Substitutions in a nanobody against a Xanthomonas DUF4189 protein

The target was a DUF4189 domain-containing protein from Xanthomonas: MKEISMNVKIIIFFLTLMSTFSATAEQGCPPGQYPIGGQGVAACAPIPQGGSGQQDPRPIGKWIRTWGAVAHDPQNGILGVSLGKLSKREAEKDALNKCLEGGGADCKAWESYQNQCAAIAGPQKDGRDVPGAPYFARGPSLEDVQNTAKVGCASASGLTCAVLYSACSEPIFKSY

The starting nanobody, numbered sequentially along its chain, was: EVQLVESGGGLVQAGGSLRLSCVASGINIDDKVLAWYRQPPGNERDWVATIGNKYSETADSVKGRFTVSRDNAKNTLYLQMNSLEPEDTATYYCWDHENEIWGQGTLVTVSS

This is the structural model for those sequences.
Amino acid sequence: MKEISMNVKIIIFFLTLMSTFSATAEQGCPPGQYPIGGQGVAACAPIPQGGSGQQDPRPIGKWIRTWGAVAHDPQNGILGVSLGKLSKREAEKDALNKCLEGGGADCKAWESYQNQCAAIAGPQKDGRDVPGAPYFARGPSLEDVQNTAKVGCASASGLTCAVLYSACSEPIFKSY
Amino acid sequence: EVQLVESGGGLVQAGGSLRLSCVASGINIDDKVLAWYRQPPGNERDWVATIGNKYSETADSVKGRFTVSRDNAKNTLYLQMNSLEPEDTATYYCWDHENEIWGQGTLVTVSS
């Protein structure tokens, strides 16, 4: 993930984005309130943000690290993968569901990773995937994890291996 | 507890050679997958090479010039660097994927 080094520099970029304002609409209510109740109901409620209205600039959001996960049914050779989830549990649940949907019968959570890259490699013969234990690698860059997964898989199996899956769990920007 | 210590860096003229060492402690490197990275001044860390039991991969930028190897009896990983170029100037790091541990690095400076 080219933006893994952003952890320190995201803080700096985040501060520079504080100059961005959110727009608000006035819809027949006093400042700091918004209409509720739909048509025919003349009611206003306070906007659920504290503060003195829109006099000061403030951050428009924040960066949130995300999770990926992998589930595996080793007897059937089925992998389920998940990316971009806000928690480890959510990522593992999604990976398990995808493993089951892919035809796995005994899917188990295998690996998870946060704010980094991952790859899975599996053995090949004559340029085709063959049954065998896959190898999981995680690390700071996609190129690294792809090659590490292949090398680890080859070292364990004695066969040439190929990347079956790779991804980076990049942070996402969550607006106010 | 787990520690990787790089050594062998220094100043060398272009076309020269160096051998870097990475001594592991707190783990046994037998059958582990280990890697070399480098960080050029002012840049991000770049992958250089990875070695497992009998297999290795080397980045295209150094292929044919750099060779990764291991001595399991000494618990040591090596990087042989030949035909060095100024672009190879960097701090070189060991990386252990399983434990997610970096060494402290050893500086290689290649002068023209």
């Amino acid at each position: 993930m080219k933006e893994i080094s952003m952890n320190v520099k995201i803080i700096i970029f985040f501060l520079t984005l504080m100059s961005t304002f959110s727009a608000t609409a006035e819809q027949g209510c006093p400042p700091g309130q918004y209409p509720i109740g739909g048509q025919g109901v003349a009611a206003c409620a306070p906007i659920p943000q504290g503060g003195s209205g829109q006099q000061d600039p403030r951050p428009i959001g924040k960066w949130i690290r995300t999770w990926g996960a992998v589930a595996h049914d080793p007897q059937n050779g089925i992998l389920g993968v998940s990316l971009g989830k806000l928690s480890k549990r959510e990522a593992e649940k999604d990976a398990l569901n995808k493993c089951l949907e892919g035809g796995g019968a005994d899917c188990k959570a295998w690996e998870s990773y946060q704010n980094q890259c991952a790859a899975i490699a599996g053995p090949q013969k004559d340029g085709r995937d063959v049954p065998g234990a896959p190898y999981f690698a995680r690390g700071p860059s996609l190129e690294d994890v792809q090659n590490t997964a292949k090398v680890g898989c080859a070292s364990a199996s004695g066969l040439t291996c190929a990347v079956l899956y790779s991804a980076c769990s990049e942070p996402i920007f969550k607006s106010y | 507890e787990v520690q990787l210590v790089e050594s062998g860096g220094g100043l060398v003229q272009a076309g020269g050679s160096l051998r870097l060492s990475c001594v592991a402690s707190g783990i046994n490197i037998d059958d582990k997958v280990l890697a070399w990275y480098r960080q050029p001044p002012g840049n991000e860390r770049d992958w250089v090479a990875t070695i497992g039991n009998k297999y290795s991969e080397t980045a295209d930028s150094v292929k044919g010039r750099f060779t990764v190897s291991r001595d399991n009896a000494k618990n040591t990983l090596y990087l042989q660097m030949n035909s060095l170029e100024p672009e190879d100037t960097a701090t070189y790091y060991c990386w252990d994927h399983e434990n997610e541990i970096w060494g402290q690095g050893t500086l290689v400076t290649v002068s023209s």

All structures and binding outcomes described here were computed rather than measured.

The first design combined Y55L in CDR2 with E100Q in CDR3. Neither original residue had assignable contacts, because the starting binder could not be placed reliably on the target. The pair was predicted to bind far better than the start and became the running best. L55 lay against the target's helical residues V151 and A154, while Q100 grazed target R138. Leucine plausibly suited that small nonpolar patch, although the gain could not be assigned to either substitution alone.

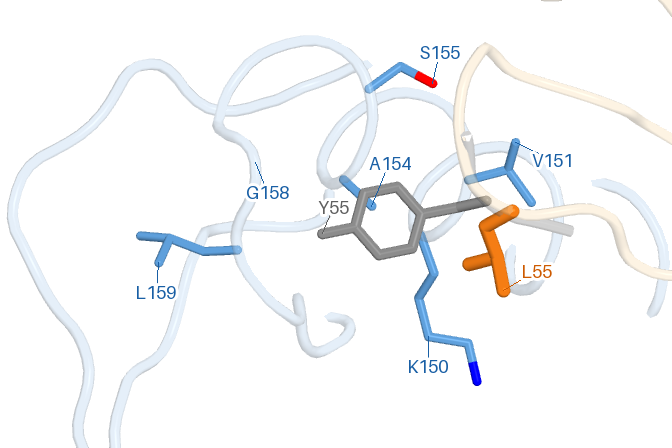
Y55L is shown near target V151, A154 and S155, with the old side chain gray, the new one orange and target residues blue. Each close-up shows one of several predicted models, with close polar atoms joined by dashes; the text goes by what most predictions agree on, which may be fewer bonds.

The next design added I51F and G52D in CDR2, where both original residues brushed target V151 and the glycine also brushed S155. In the prediction, it performed far worse than the running best. No dependable binding arrangement emerged. Extra bulk, or a charge beside the nonpolar V151, may have disturbed the fit.

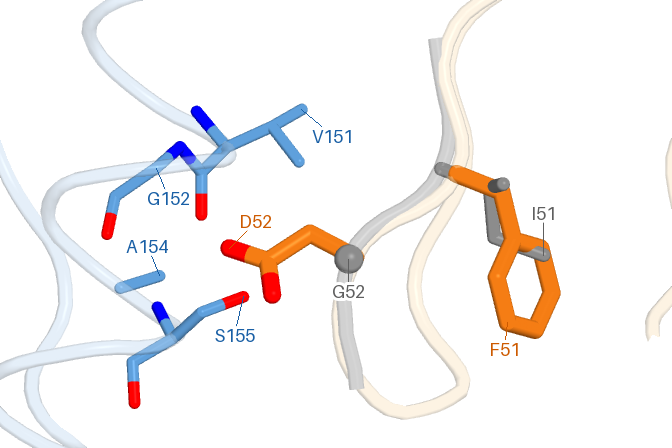
I51F and G52D are overlaid on the earlier pose beside target V151, G152 and S155.

V33S changed a CDR1 valine that lightly touched target Y135, T148, V151 and G152. It came with N53H, at a CDR2 asparagine hydrogen-bonded to target S155 through both side chain and backbone. Together they greatly weakened predicted binding. The binder shifted, leaving S33 grazing only Y135 and T148, and H53 grazing S155. Binder W47 and T50 gained hydrogen bonds to target D144, but these apparently did not offset the losses, which included the bonds to S155 and the packing of T50 against V151.

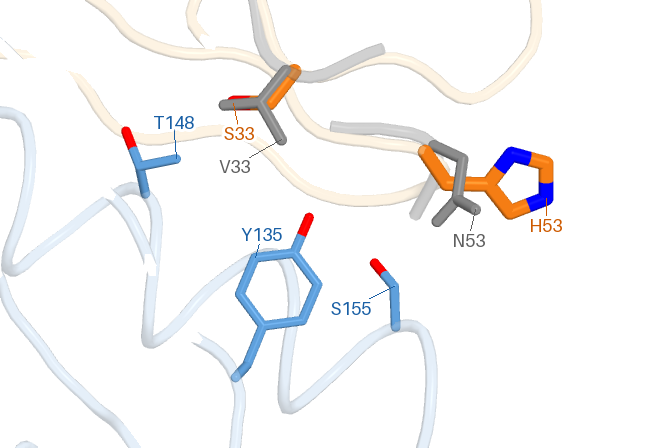
V33S and N53H appear near target Y135, T148 and S155, with the old binder overlaid on the new pose.

E57W replaced a CDR2 glutamate that rested against target N147 and V151. Following this substitution, modelled binding was sharply reduced. The binder had no well-defined placement, perhaps because the indole ring was too large to fit beside the helix.

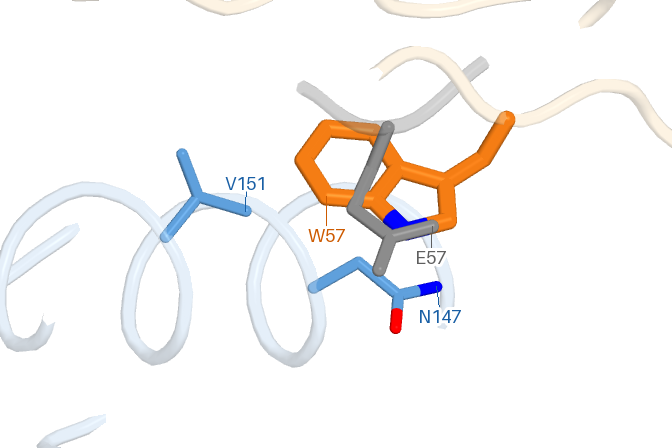
E57W is shown beside target N147 and V151.

T50H in CDR2 was paired with E98T in CDR3. T50 had hydrogen-bonded to target T148 and packed against T148 and V151, while E98 had hydrogen-bonded to target Y135. Relative to the running best, the pair was predicted to be highly detrimental. The resulting complex was uncertain, but disruption of either polar contact could have contributed.

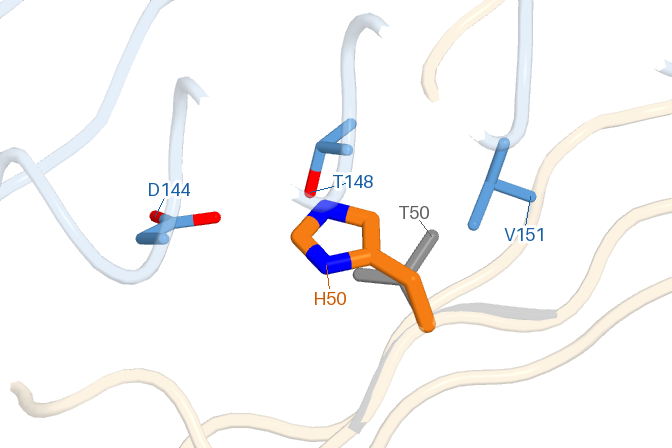
T50H is overlaid on the earlier pose near target D144, T148 and V151.

E98Q alone turned the acid bonded to target Y135 into an amide. Introduced into the binder, it gave a severely compromised predicted affinity, with no reliable pose. Since glutamine is nearly the same size as glutamate, the charge or stronger hydrogen-bond acceptance of the carboxylate probably mattered.

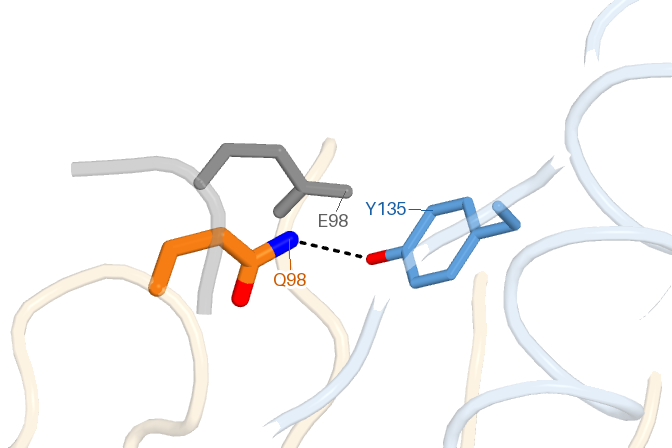
E98Q is shown beside target Y135.

E57D shortened the side chain lying against target N147 and V151 while keeping its charge. The computed result was far worse than the running best, and the binder's position was unresolved. Drawing the carboxylate toward the backbone may have sacrificed packing while making the charge harder to keep hydrated.

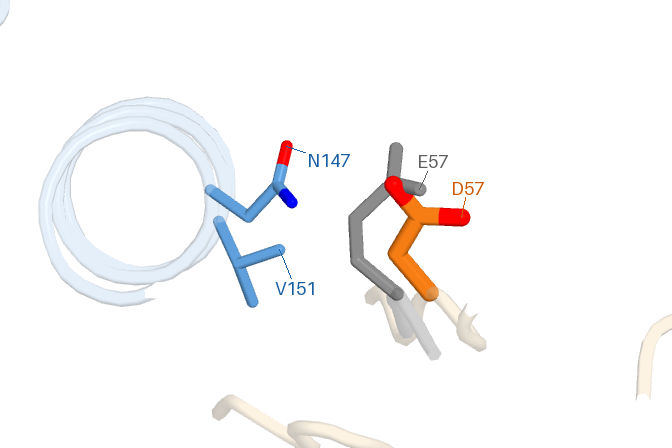
E57D is shown with target N147 and V151.

Another design joined V33S, at the valine skimming target Y135 and the helix, with E57R, at the glutamate against target N147 and V151. This variant was predicted to perform far worse than the running best. It yielded no trustworthy contacts, so the loss of nonpolar surface could not be separated from the charge reversal.

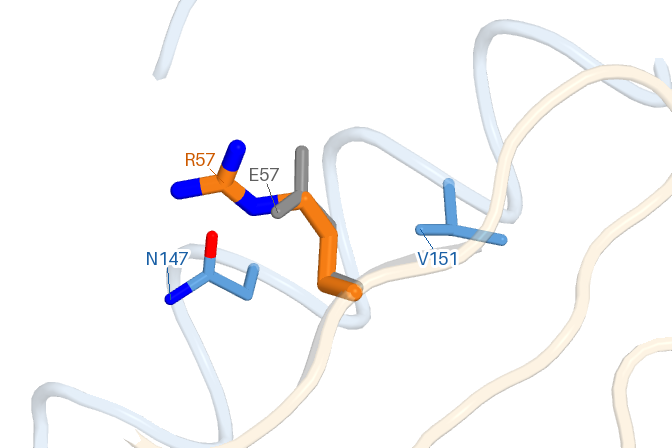
E57R is overlaid on the earlier pose beside target N147 and V151.

S56R and E57F altered CDR2 neighbours, the serine grazing target V151 and the glutamate resting on N147 and V151. They substantially weakened modelled binding and left the pose undefined. Two large side chains may have crowded the helix, consistent with the result for E57W.

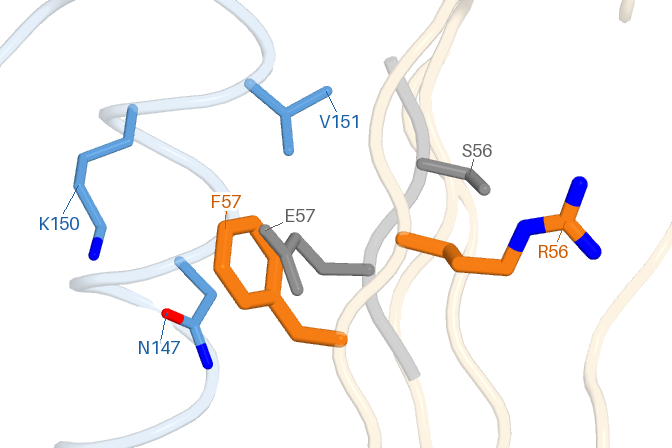
S56R and E57F are shown near target N147, K150 and V151.

E57R, facing target N147 and V151, was next combined with H97Y. H97 in CDR3 had packed against target Y135 and A137 and hydrogen-bonded to the backbone of F136. After these substitutions, predicted binding was greatly reduced, with no convincing placement. Tyrosine may have failed to reproduce histidine's bonding geometry, though the arginine could equally have been responsible.

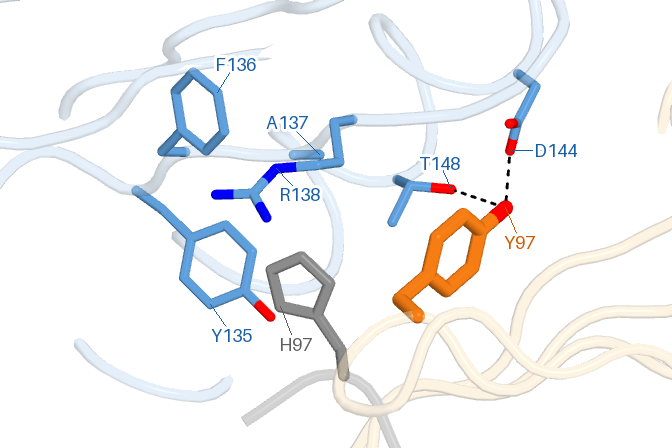
H97Y is shown near target Y135, F136, A137 and R138.

T50N and S56V changed the threonine bonded to target T148 and the serine brushing V151. The prediction marked them as strongly detrimental relative to the running best. No clear pose formed. Asparagine can still hydrogen-bond, but it lacks threonine's methyl group and compact shape, which offered one possible explanation.

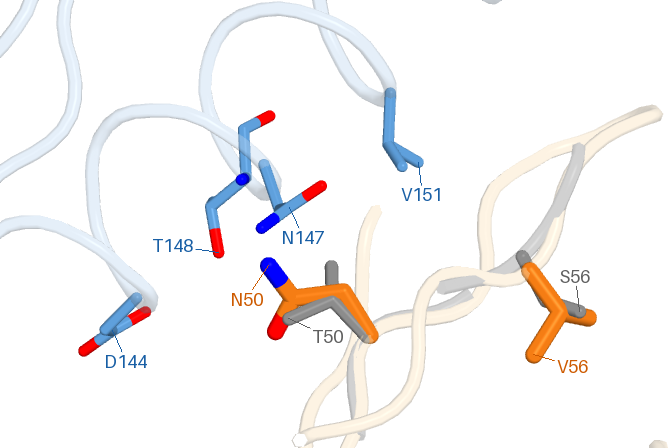
T50N and S56V are overlaid on the earlier pose near target N147, T148 and V151.

N53Q and H97W enlarged the residues hydrogen-bonded to target S155 and the F136 backbone, respectively. With both introduced, expected affinity was heavily compromised and the binder could not be positioned reliably. Each replacement could still donate a hydrogen bond, but perhaps no longer at a suitable distance or angle.

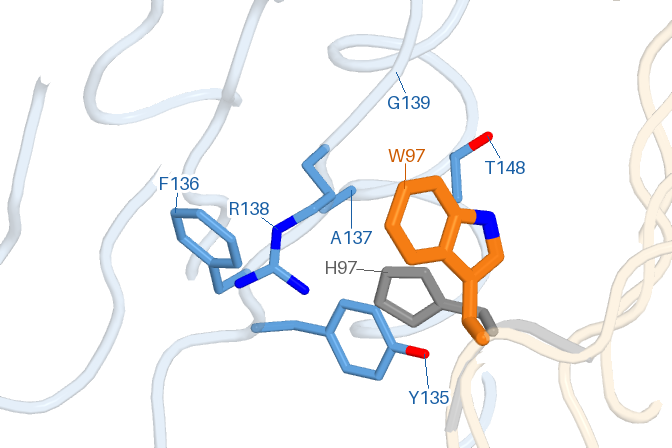
H97W is overlaid on the earlier pose near target Y135, F136, A137 and R138.

N53S alone shortened the binder's hydrogen-bonding partner for target S155. Compared with the running best, its predicted binding was far worse, and no settled arrangement emerged. Polarity alone seemed insufficient here, suggesting a need for the reach and shape of asparagine's amide.

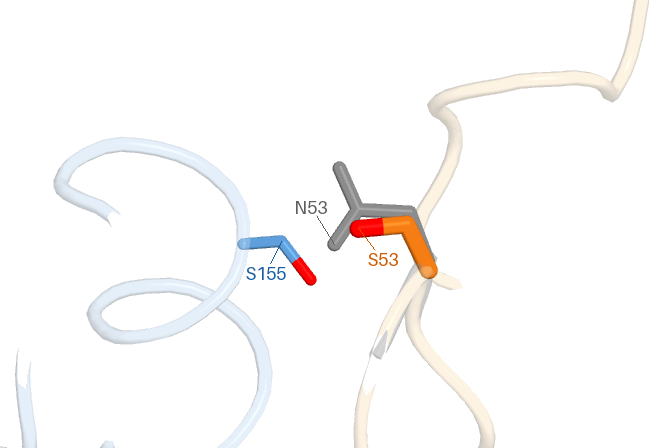
N53S is overlaid on the earlier pose beside target S155.

T50L removed the hydroxyl from the residue bonded to target T148, while L55W enlarged the leucine lying on V151 and A154. The modelled variant performed far worse than the running best. Its contacts were uncertain, but a lost hydrogen bond and an overfilled nonpolar patch were both plausible causes.

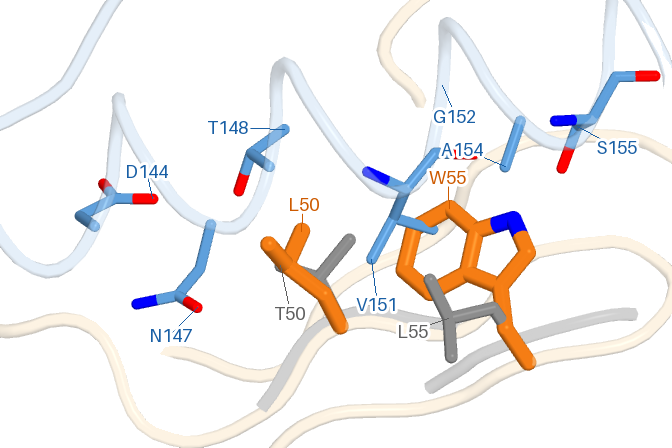
T50L and L55W are overlaid on the earlier pose near target T148, V151 and A154.

G52K and S56T changed two residues in light contact with target V151, the glycine also reaching S155. They markedly weakened predicted binding and gave no dependable pose. A long, charged lysine may have been difficult to accommodate so close to the helix, though its effect was not isolated.

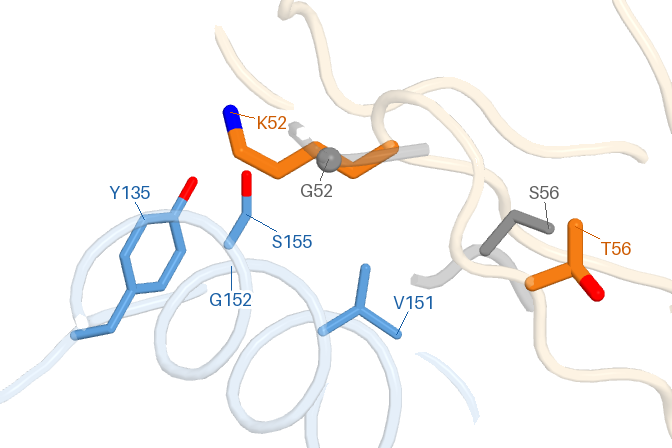
G52K and S56T are shown near target Y135, V151, G152 and S155.

G52Y, at the glycine skimming target V151 and S155, came with Q100E, which restored the original acid where glutamine grazed target R138. Following the pair, computed binding was greatly reduced. Nevertheless, Y52 packed against target V151, G152 and S155, and E100 formed a salt bridge with R138. The binder had shifted, losing the hydrogen bonds from T50 to target T148 and from the N53 backbone to S155. Those losses may have outweighed the attractive new contacts.

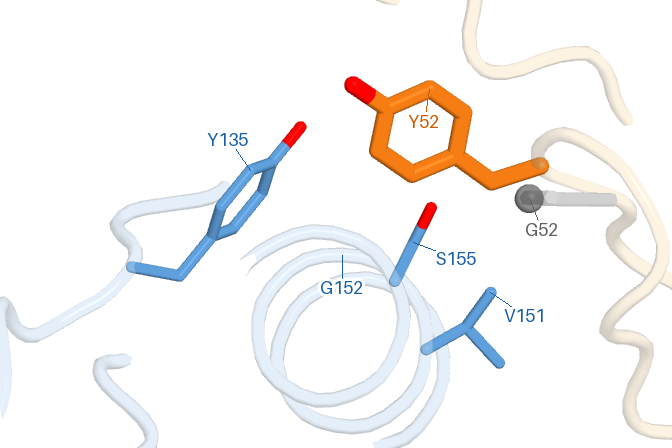
G52Y is shown near target Y135, V151, G152 and S155.

K32L changed a CDR1 lysine with no persistent target contact, and G52V replaced the glycine beside target V151 and S155. The pair was predicted to be beneficial and became the running best, retaining Y55L and E100Q. L32 made no consistent contact either, whereas V52 settled against target V151 and G152. In the shifted pose, binder Y37 met target S141, and W47 and T50 hydrogen-bonded to D144. T50 lost its packing on V151, and N53 lost its packing and backbone bond to S155.

Compact, nonpolar valine plausibly fitted better than aspartate, lysine or tyrosine, although an indirect contribution from K32L remained possible. The new S141 and D144 contacts could not alone explain the gain, since they had also appeared with V33S and N53H.

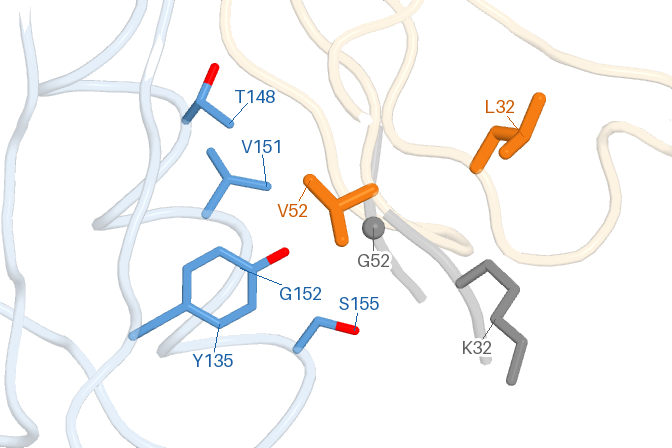
K32L and G52V are shown with target T148, V151, G152 and S155.

On that background, E57A trimmed a glutamate that now rested only against target N147. The substitution gave an improved predicted affinity and was kept. A57 still packed against N147, so the benefit probably came from shedding unneeded charge or flexibility. This agreed with the poor showing of aspartate and the large residues here, although those had been tried before the pose shifted.

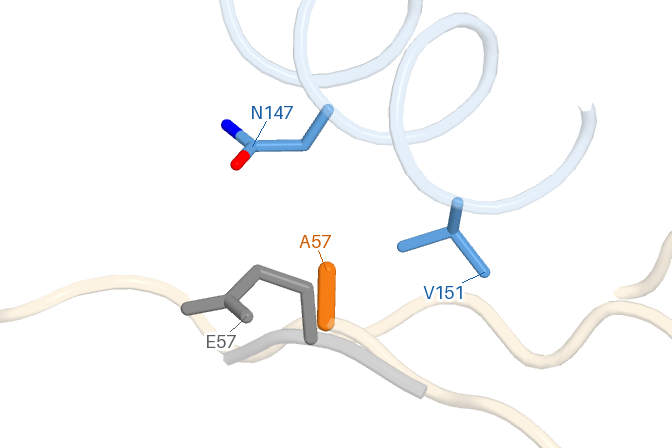
E57A is shown beside target N147 and V151.

The best design overall carried K32L, G52V, Y55L, E57A and E100Q, had a confidently modelled interface, and was predicted to bind far better than the start: EVQLVESGGGLVQAGGSLRLSCVASGINIDDLVLAWYRQPPGNERDWVATIVNKLSATADSVKGRFTVSRDNAKNTLYLQMNSLEPEDTATYYCWDHENQIWGQGTLVTVSS

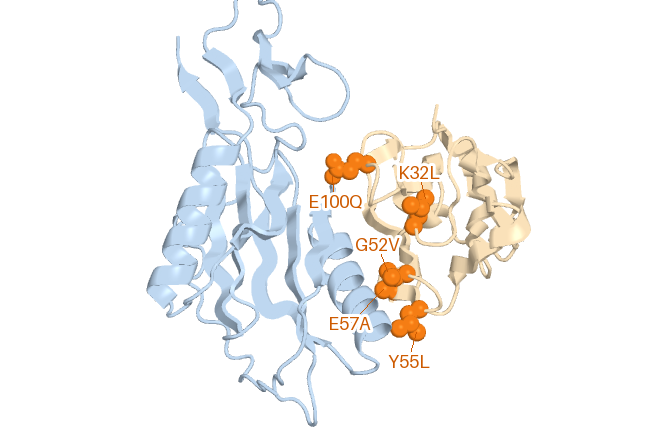
The whole final complex is shown with the target pale blue, the binder pale orange and side chains differing from the start as orange spheres.

The predictions favored a binder that laid modest nonpolar side chains along the target's helical face: V52 against V151 and G152, L55 against A154 and S155, and A57 against N147. Beside these they favored specific polar residues, with T50 hydrogen-bonding to target D144 and T148, and N53 to S155. In CDR3, H97 finally bonded to target D144 and the R138 backbone, and Q100 to Q116. Glutamate was preferred at binder position 98 in the earlier pose, although it was not among the final contacts.

Framework aromatics, which were never varied, also carried the modelled interface. Binder Y37 and W47 hydrogen-bonded to target D144, while Y37, W95 and W102 packed against P140.

The clearest things to avoid were tryptophan or aspartate at binder position 57, serine at 53 and glutamine at 98, each tested alone. Paired substitutions argued more tentatively against charged or aromatic residues at 52, added bulk at 55 and 56, and replacement of V33, T50 or H97. Overall, the predictions favored close, compact packing that preserved the hydrogen bonds to the target's helix.